Nanobody substitutions against a HicB-like antitoxin

The target was a bacterial protein containing a HicB-like antitoxin domain, and the sequence used may represent just one domain of it. The binder was a nanobody of 120 residues. Nothing was assayed: all structures and effects on binding were predicted by a model.

Target sequence: MLLNAVIEKDEFGYFACVPALQGCVSQGNSYEEALENIKEAIGLYLESLGAEELAHLANKNAVIVPIEVALNA

Starting nanobody: QVQLVESGGGLVQAGGSLRLSCAASGFTFSEYLMGWYRQAPGKQRELVAAIRPAGIPYYADFVEGRFTISRGNAKNTVYLQMNSLSVEDTAVYYCATLRGLDRPGGYNYWGQGTQVTVSS

The predicted pose of the binder on its target:
Amino acid sequence: MLLNAVIEKDEFGYFACVPALQGCVSQGNSYEEALENIKEAIGLYLESLGAEELAHLANKNAVIVPIEVALNA
Amino acid sequence: QVQLVESGGGLVQAGGSLRLSCAASGFTFSEYLMGWYRQAPGKQRELVAAIRPAGIPYYADFVEGRFTISRGNAKNTVYLQMNSLSVEDTAVYYCATLRGLDRPGGYNYWGQGTQVTVSS
């Protein structure tokens, strides 16, 4: 099963979240640290789910698509 | 030593408001992703809100605009303003550090919690 993580850099480091998993968030001082931390958070989150929740999650077909927009002057 | 001490819980009528506070010590508070979790009887602990060091909030969907998380970095304190409370918000609310697992010691640190009880 594949899940999408969103990792966002700011002046304090990297924030990570998993849109499909409400409340699955993490932080790291580097992209690699945030990635490692969100993977571990996913594992713990999934351990807390029941069979119905896991089945619902496995049936989702979600994608993240970058969309370019023009900002008019 | 890390300490997180929650306060501000109590009994409130449905539709009412409460403001929770979390006093933090023992770490560089201004650098940490901080959050509020809650746990109702018989349910698993769930994230309510998180706030990045830069002050950018993250909310669970069930909050639906009713709660506001904030932080005072000079006071080492995280706040949760809870409005329009319903019986379903009844839980123990915990303050936590959310920096993921620190490599040494696996550090997610939690407070002891403050009870919020919403009566109809």
């Amino acid at each position: 099963m594949l899940l999408n993580a969103v990792i966002e850099k700011d002046e304090f480091g990297y924030f990570a979240c998993v849109p499909a998993l409400q409340g699955c968030v993490s932080q790291g001082n580097s992209y690699e640290e945030a990635l490692e931390n969100i993977k571990e958070a996913i594992g713990l989150y999934l351990e807390s789910l029941g069979a119905e929740e896991l089945a619902h999650l496995a049936n989702k077909n979600a994608v993240i698509v970058p969309i370019e927009v023009a900002l008019n002057a | 030593q890390v300490q997180l001490v929650e306060s501000g819980g109590g009994l409130v009528q449905a539709g009412g408001s409460l403001r929770l506070s979390c006093a933090a010590s023992g770490f560089t508070f201004s650098e940490y992703l901080m959050g509020w979790y809650r746990q109702a009887p018989g349910k698993q602990r769930e994230l309510v809100a998180a706030i990045r060091p830069a002050g950018i909030p993250y909310y669970a969907d069930f909050v639906e605009g009713r709660f506001t998380i904030s932080r005072g970095n000079a006071k080492n304190t995280v706040y949760l303003q809870m409005n329009s409370l319903s019986v379903e918000d009844t839980a123990v609310y915990y303050c936590a550090t959310l920096r993921g697992l620190d490599r040494p010691g696996g550090y997610n640190y939690w407070g002891q919690g403050t009870q919020v009880t919403v009566s109809s």

The site on the target included strand residues E8, F15 and V25 through G28, loop residues E11, F12, Q22 through C24 and N29, and helical residues from E33 to S48. Numbering is sequential along each chain and follows no antibody scheme. Below, target residues are marked as such, and all others belong to the nanobody. Each trial was compared with the parent sequence, meaning the best design up to that point.

Trial 1 made the substitution L101I in CDR3, where leucine rested against target E40. Predicted binding was essentially unchanged, and the parent sequence was kept. Isoleucine only grazed target E40, which suggested that this contact contributed little.

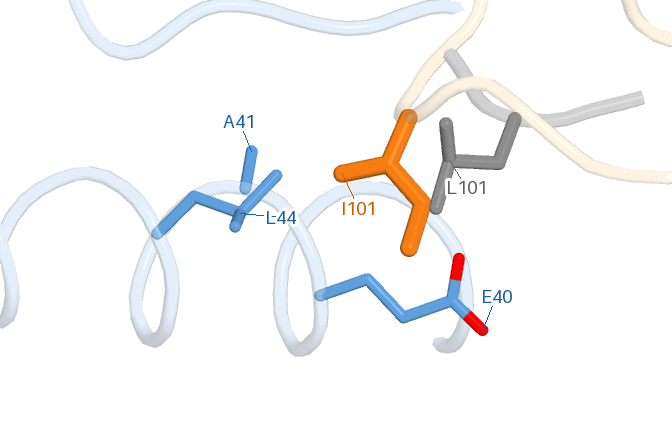
L101I is shown near target E40, A41 and L44, with the old side chain gray, the new one orange and target residues blue. Dashes in these pictures mark polar contacts in a single prediction; the text follows the consensus of the predictions, so the two can differ.

Trial 2 introduced Y58N in CDR2. The tyrosine lay against target F15, G23 and V25 and hydrogen-bonded to the backbone of that glycine. The substitution was predicted to improve binding and was carried forward. Asparagine kept only the contact with target V25, and the nanobody shifted: L33 reached target V25, Y37 met target L44, Q44 moved its packing from target S48 to E47, and A54 left target F12. The benefit may have come from this repositioning more than from asparagine's own contact.

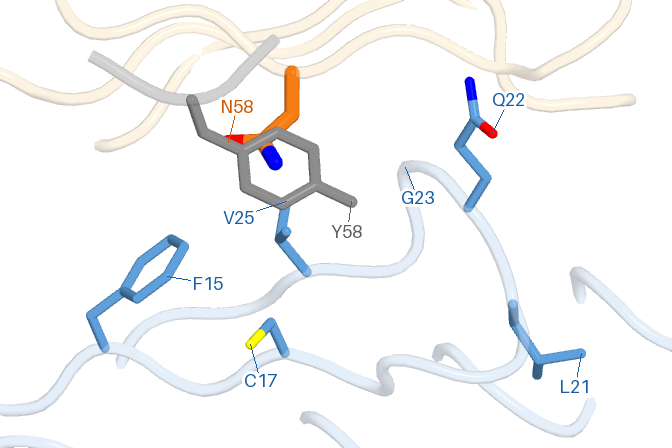
Y58N is shown with target F15, Q22, G23 and V25.

In trial 3, E31R reversed the charge of a CDR1 residue whose backbone hydrogen-bonded to target Q27. The variant underperformed in silico and was dropped. Arginine preserved that bond and added packing with target F12, but framework W110 lost contact with target L44. That distant loss may have mattered, since the local contacts did not explain the result.

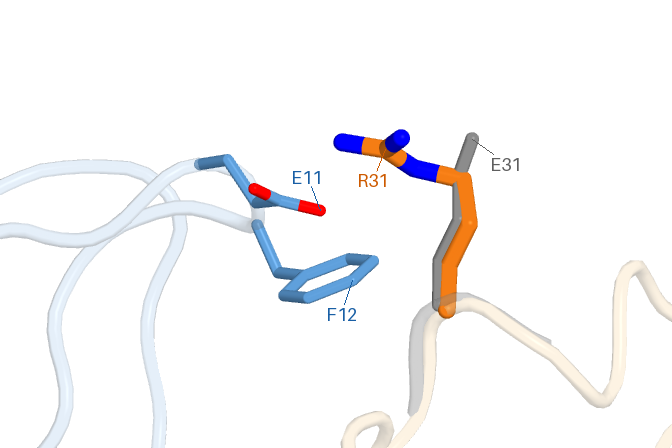
E31R is shown beside target E11 and F12.

Trial 4 tested R52K in CDR2, where arginine formed salt bridges with target E8 and D10 and leaned on target F15. This was predicted to impair binding severely, and arginine stayed. The variant could not be placed reliably on the target. Lysine keeps the charge but lacks the broad, flat guanidinium group, which may have been needed in this parent sequence to span the acidic pair.

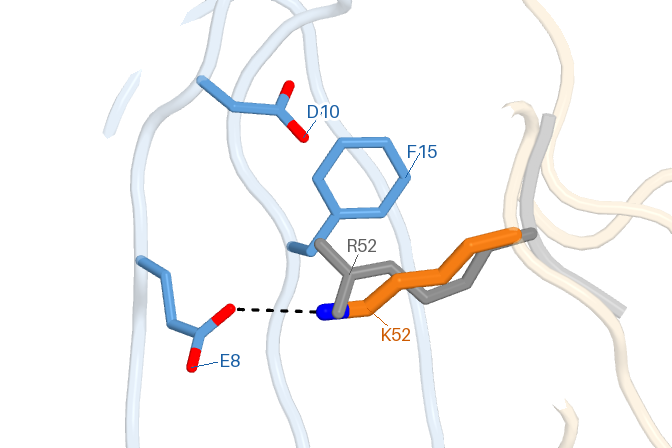
R52K is shown with target E8, D10 and F15.

Trial 5 made Y107S in CDR3. The tyrosine packed against target S26, N37, E40 and A41, hydrogen-bonded to the backbone of target V25, and bonded through its own backbone to target E40. The variant was expected to be a weaker binder and was set aside. Serine retained only a faint contact with target E40, probably being too short to connect the target's strand and helix as the aromatic ring had.

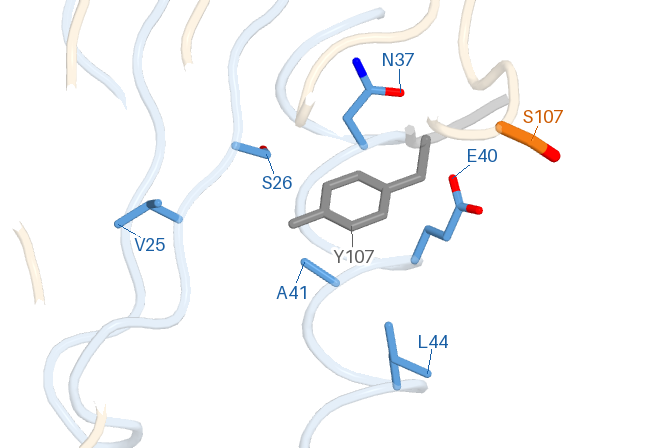
Y107S is shown among target V25, S26, N37, E40, A41 and L44.

Trial 6 introduced N58L, replacing the CDR2 asparagine that touched target V25. It was predicted to weaken binding greatly and was not kept. No dependable model of the complex emerged. Size alone was an unlikely cause, because both the similarly sized asparagine and the larger tyrosine had been accommodated. Leucine's branched, nonpolar side chain may have suited the spot poorly.

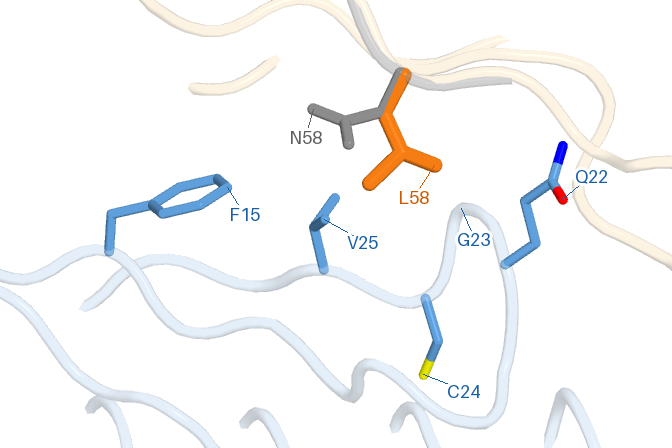
N58L is laid onto the earlier design's pose, beside target F15 and Q22 through V25.

In trial 7, L98S altered a CDR3 leucine that contacted target V25 and shared a main-chain hydrogen bond with target Q27. The substitution was predicted to impair binding, so leucine remained. Serine lay against target S26 without that bond, and L33 lost target F15, although L47 gained target Y45. Leucine's bulk probably helped hold the backbone in position against the target strand.

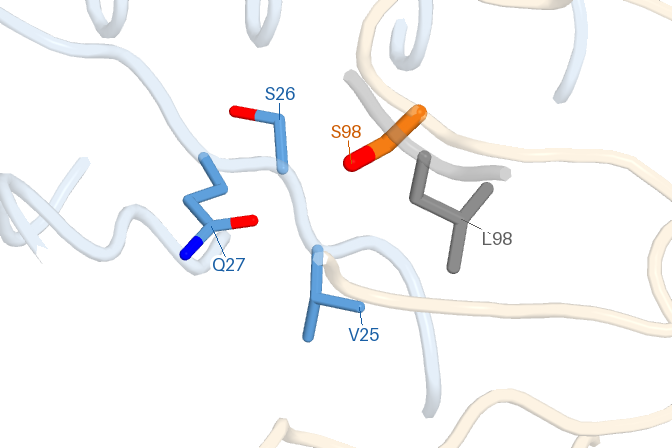
L98S is shown alongside target V25, S26 and Q27.

Trial 8 tested L101P at a CDR3 position that now made no persistent contact with the target. The variant performed about equally in silico, and the parent sequence stood. Proline also stayed clear of the target, while the backbone of Y59 lost its hydrogen bond to target Q22. Tolerance of both isoleucine and proline suggested that position 101 was peripheral.

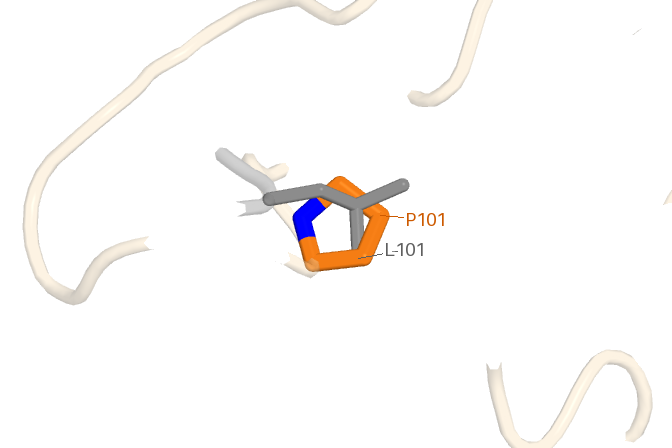
L101P is shown with no target residue near enough to be drawn.

Trial 9 made P53M in CDR2, where proline sat against target F12. The variant was expected to be a much weaker binder and was discarded. Its placement was too uncertain to assign contacts. Proline restrains a loop and offers a compact surface to an aromatic ring, and a long, flexible methionine may have sacrificed both advantages.

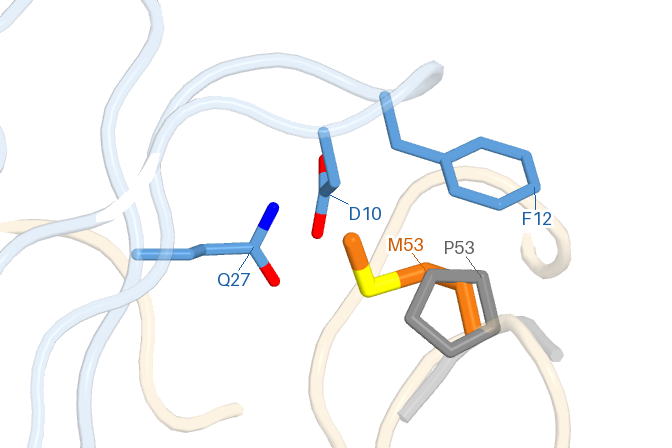
P53M is shown with target D10, F12 and Q27.

Trial 10 combined R99G, L101P and Y107S in CDR3. R99 lay along target Q27 and G28 and hydrogen-bonded to target N29, L101 had no lasting partner, and Y107 linked the target's strand and helix. The combination underperformed in silico and was not adopted. Glycine brushed target Q27 and N37, proline brushed target N29, serine had no stable contact, and L47 gained target Y45. Y107S was the likeliest liability, having been unfavorable alone, but this trial could not separate the effects.

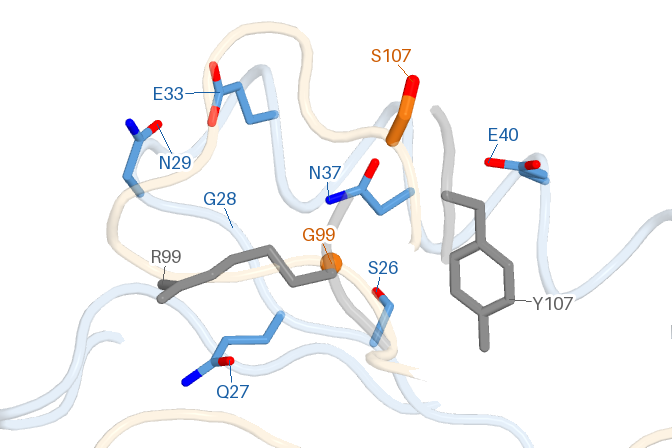
R99G and Y107S are shown with target S26 through N29, E33, N37 and E40.

Trial 11 introduced L33F in CDR1. The leucine nestled among target F15, V25, S26 and Q27, with its backbone hydrogen-bonded to the last of these. The substitution was predicted to weaken binding sharply and was rejected. The model found no convincing bound arrangement, plausibly because a rigid aromatic ring was too large for this closely surrounded position.

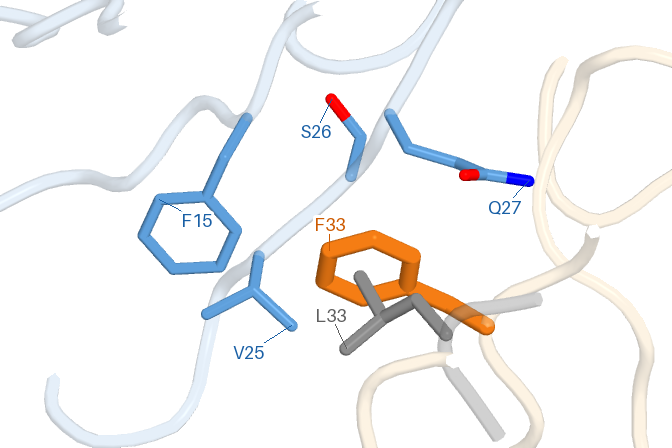
L33F is shown among target F15, V25, S26 and Q27.

In trial 12, R99G was made alone, removing the CDR3 side chain that contacted target Q27, G28 and N29. It was predicted to strengthen binding, and the variant became the parent sequence. Glycine only skimmed target Q27 and N37, but the backbone of neighboring G100 now hydrogen-bonded to the backbone of target Q27 and to target N29. L47 also gained target Y45, while D61 lost its packing with target Q22. A small, flexible residue probably let the loop settle against the strand, exchanging side-chain contacts for main-chain ones.

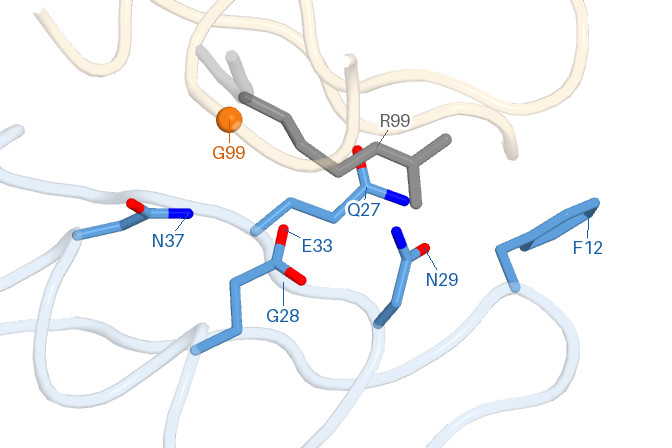
R99G is shown with target F12, Q27, G28, N29, E33 and N37.

Trial 13 combined E31R, N58F and Y107S, one in each CDR. In the parent sequence, E31 touched target F12 and bonded through its backbone to target Q27, N58 touched target V25, and Y107 covered target N37, E40 and A41. The set was predicted to impair binding and was dropped. Arginine kept the contacts at 31 and phenylalanine added target F15, but serine scarcely reached target N37 and E40, and G100 lost its bond to target N29. Loss of the ring at 107 again seemed a likely contributor, though it was not isolated here.

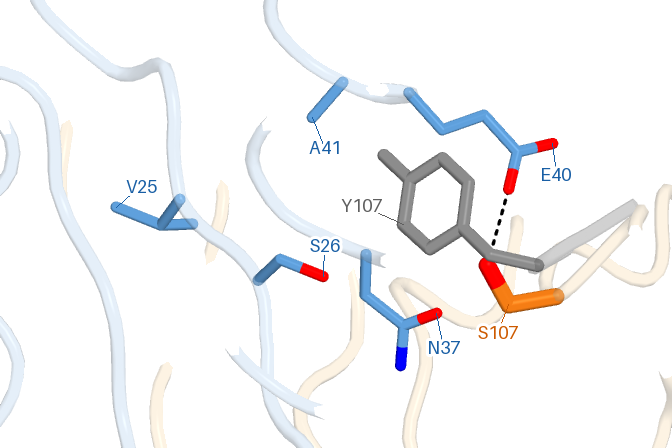
Y107S is shown with target V25, S26, N37, E40 and A41.

Trial 14 tested G99Y at the CDR3 glycine that lightly touched target Q27 and N37. The variant underperformed by a wide margin in silico, and glycine was retained. No trustworthy binding geometry was obtained. Since glycine had also surpassed arginine, a large side chain here probably hindered the loop's approach to the strand.

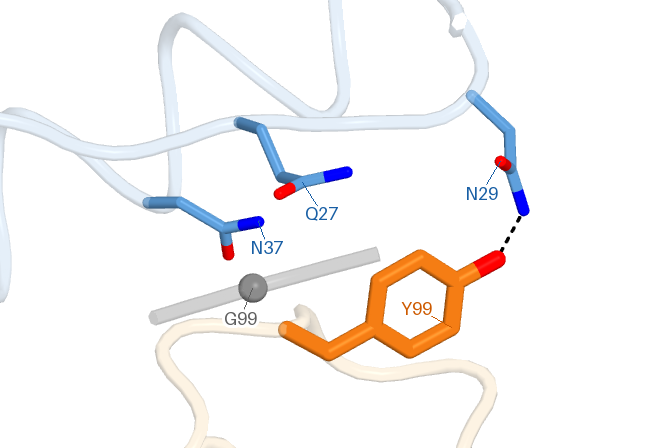
G99Y is shown near target Q27, N29 and N37.

Trial 15 made Y32L in CDR1, where tyrosine had only marginal contact with target Q27. Binding was predicted to stay much the same, and the parent sequence was unchanged. Leucine was equally marginal, and D61 regained its packing with target Q22. Unlike its neighbor L33, this side chain appeared to carry little of the interface.

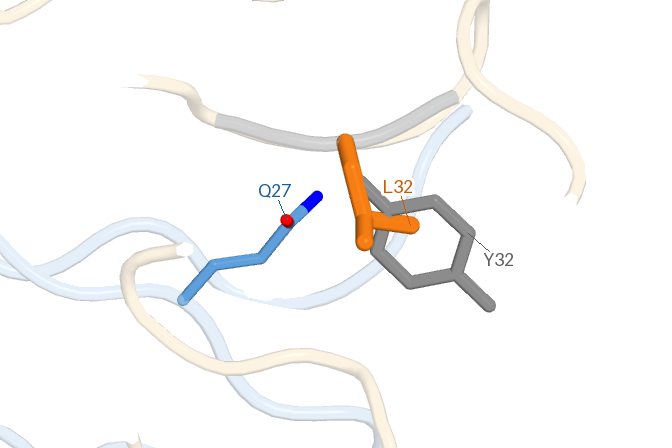
Y32L is shown beside target Q27.

Trial 16 introduced P53W at the CDR2 proline resting on target F12. The variant was expected to be a far weaker binder and was not kept. As with methionine, the complex could not be modelled with confidence. Together, the two results suggested that extra hydrophobic surface could not replace proline's compact shape or backbone restraint.

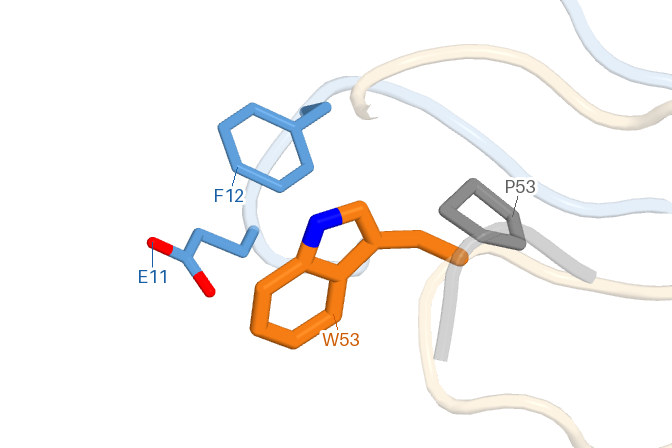
P53W is shown next to target E11 and F12.

Trial 17 combined E31R in CDR1 with R52K and N58Y in CDR2. Beforehand, E31 contacted target F12 and Q27, R52 paired with target E8 and D10 while leaning on target F15, and N58 touched target V25. The combination outperformed the parent sequence in silico and replaced it. R31 kept the earlier contacts and added a hydrogen bond to the backbone of target E11. K52 held target E8 and F15 but not D10, and Y58 lay against target F15 and V25. Each of these residues had been the less favored option in an earlier single comparison. Their effects therefore seemed to depend on one another or on the glycine now at 99, and none could be credited alone.

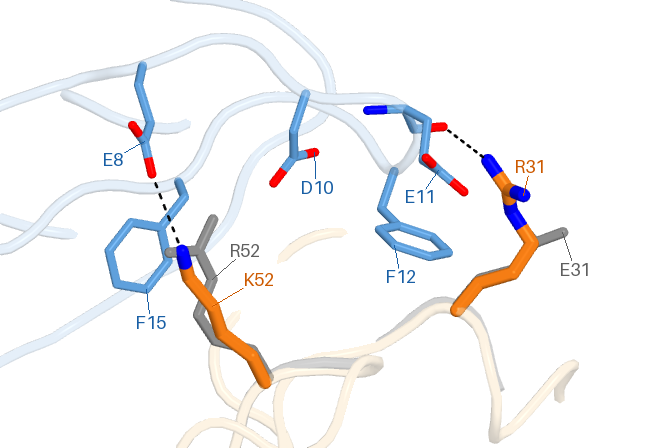
E31R and R52K are shown with target E8, D10, E11, F12 and F15.

Trial 18 combined L33V, P53A and L98T across the CDRs. L33 contacted target F15 and V25 through Q27, P53 met target F12, and L98 paired its backbone with that of target Q27. The set was predicted to impair binding greatly and was discarded. Valine lost target V25 and S26, alanine still met target F12, and threonine only grazed target S26. The backbone bonds from positions 98 and 100 disappeared, as did the bond from R31 to target E11, although K52 gained a salt bridge with target D10. The smaller side chains probably loosened the fit along the strand, in shares that could not be separated.

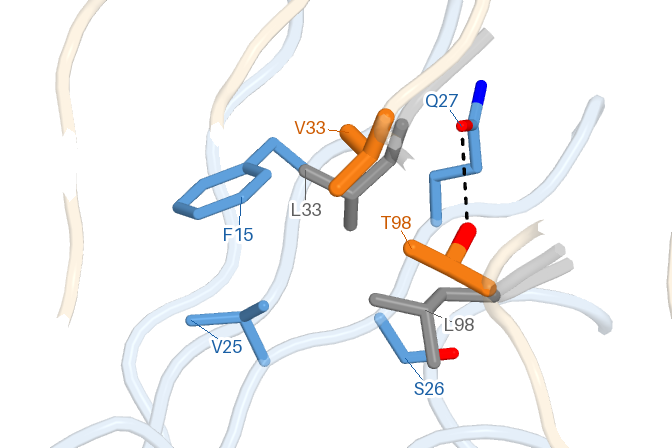
L33V and L98T are shown with target F15, V25, S26 and Q27.

The best design overall came from trial 17. It differed from the start by E31R, R52K and R99G, position 58 having returned to tyrosine. It was expected to be a far stronger binder than the starting nanobody, with moderate confidence in its modelled interface.

Final nanobody: QVQLVESGGGLVQAGGSLRLSCAASGFTFSRYLMGWYRQAPGKQRELVAAIKPAGIPYYADFVEGRFTISRGNAKNTVYLQMNSLSVEDTAVYYCATLGGLDRPGGYNYWGQGTQVTVSS

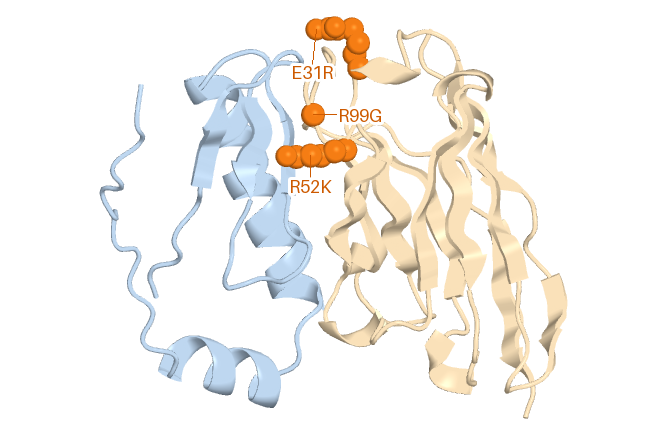
The whole final complex is shown with the target pale blue, the nanobody pale orange and the side chains that differ from the start as orange spheres.

Against this target, the predictions favored close backbone contact with target Q27, made by nanobody positions 31, 33, 98 and 100 and supported by leucines at 33 and 98 and glycine at 99. They also favored proline at 53 against target F12 and tyrosine at 107 across the strand and helix. A positive residue at 52 faced target E8, while framework Y37, L47 and W110 covered target L44 and Y45. Arginine at 31, lysine at 52 and tyrosine at 58 were preferred only as a set, in the presence of G99, and positions 32 and 101 tolerated the substitutions tried. The predictions argued against large side chains at 53 and 99, phenylalanine at 33, leucine at 58, and serine at 98 or 107.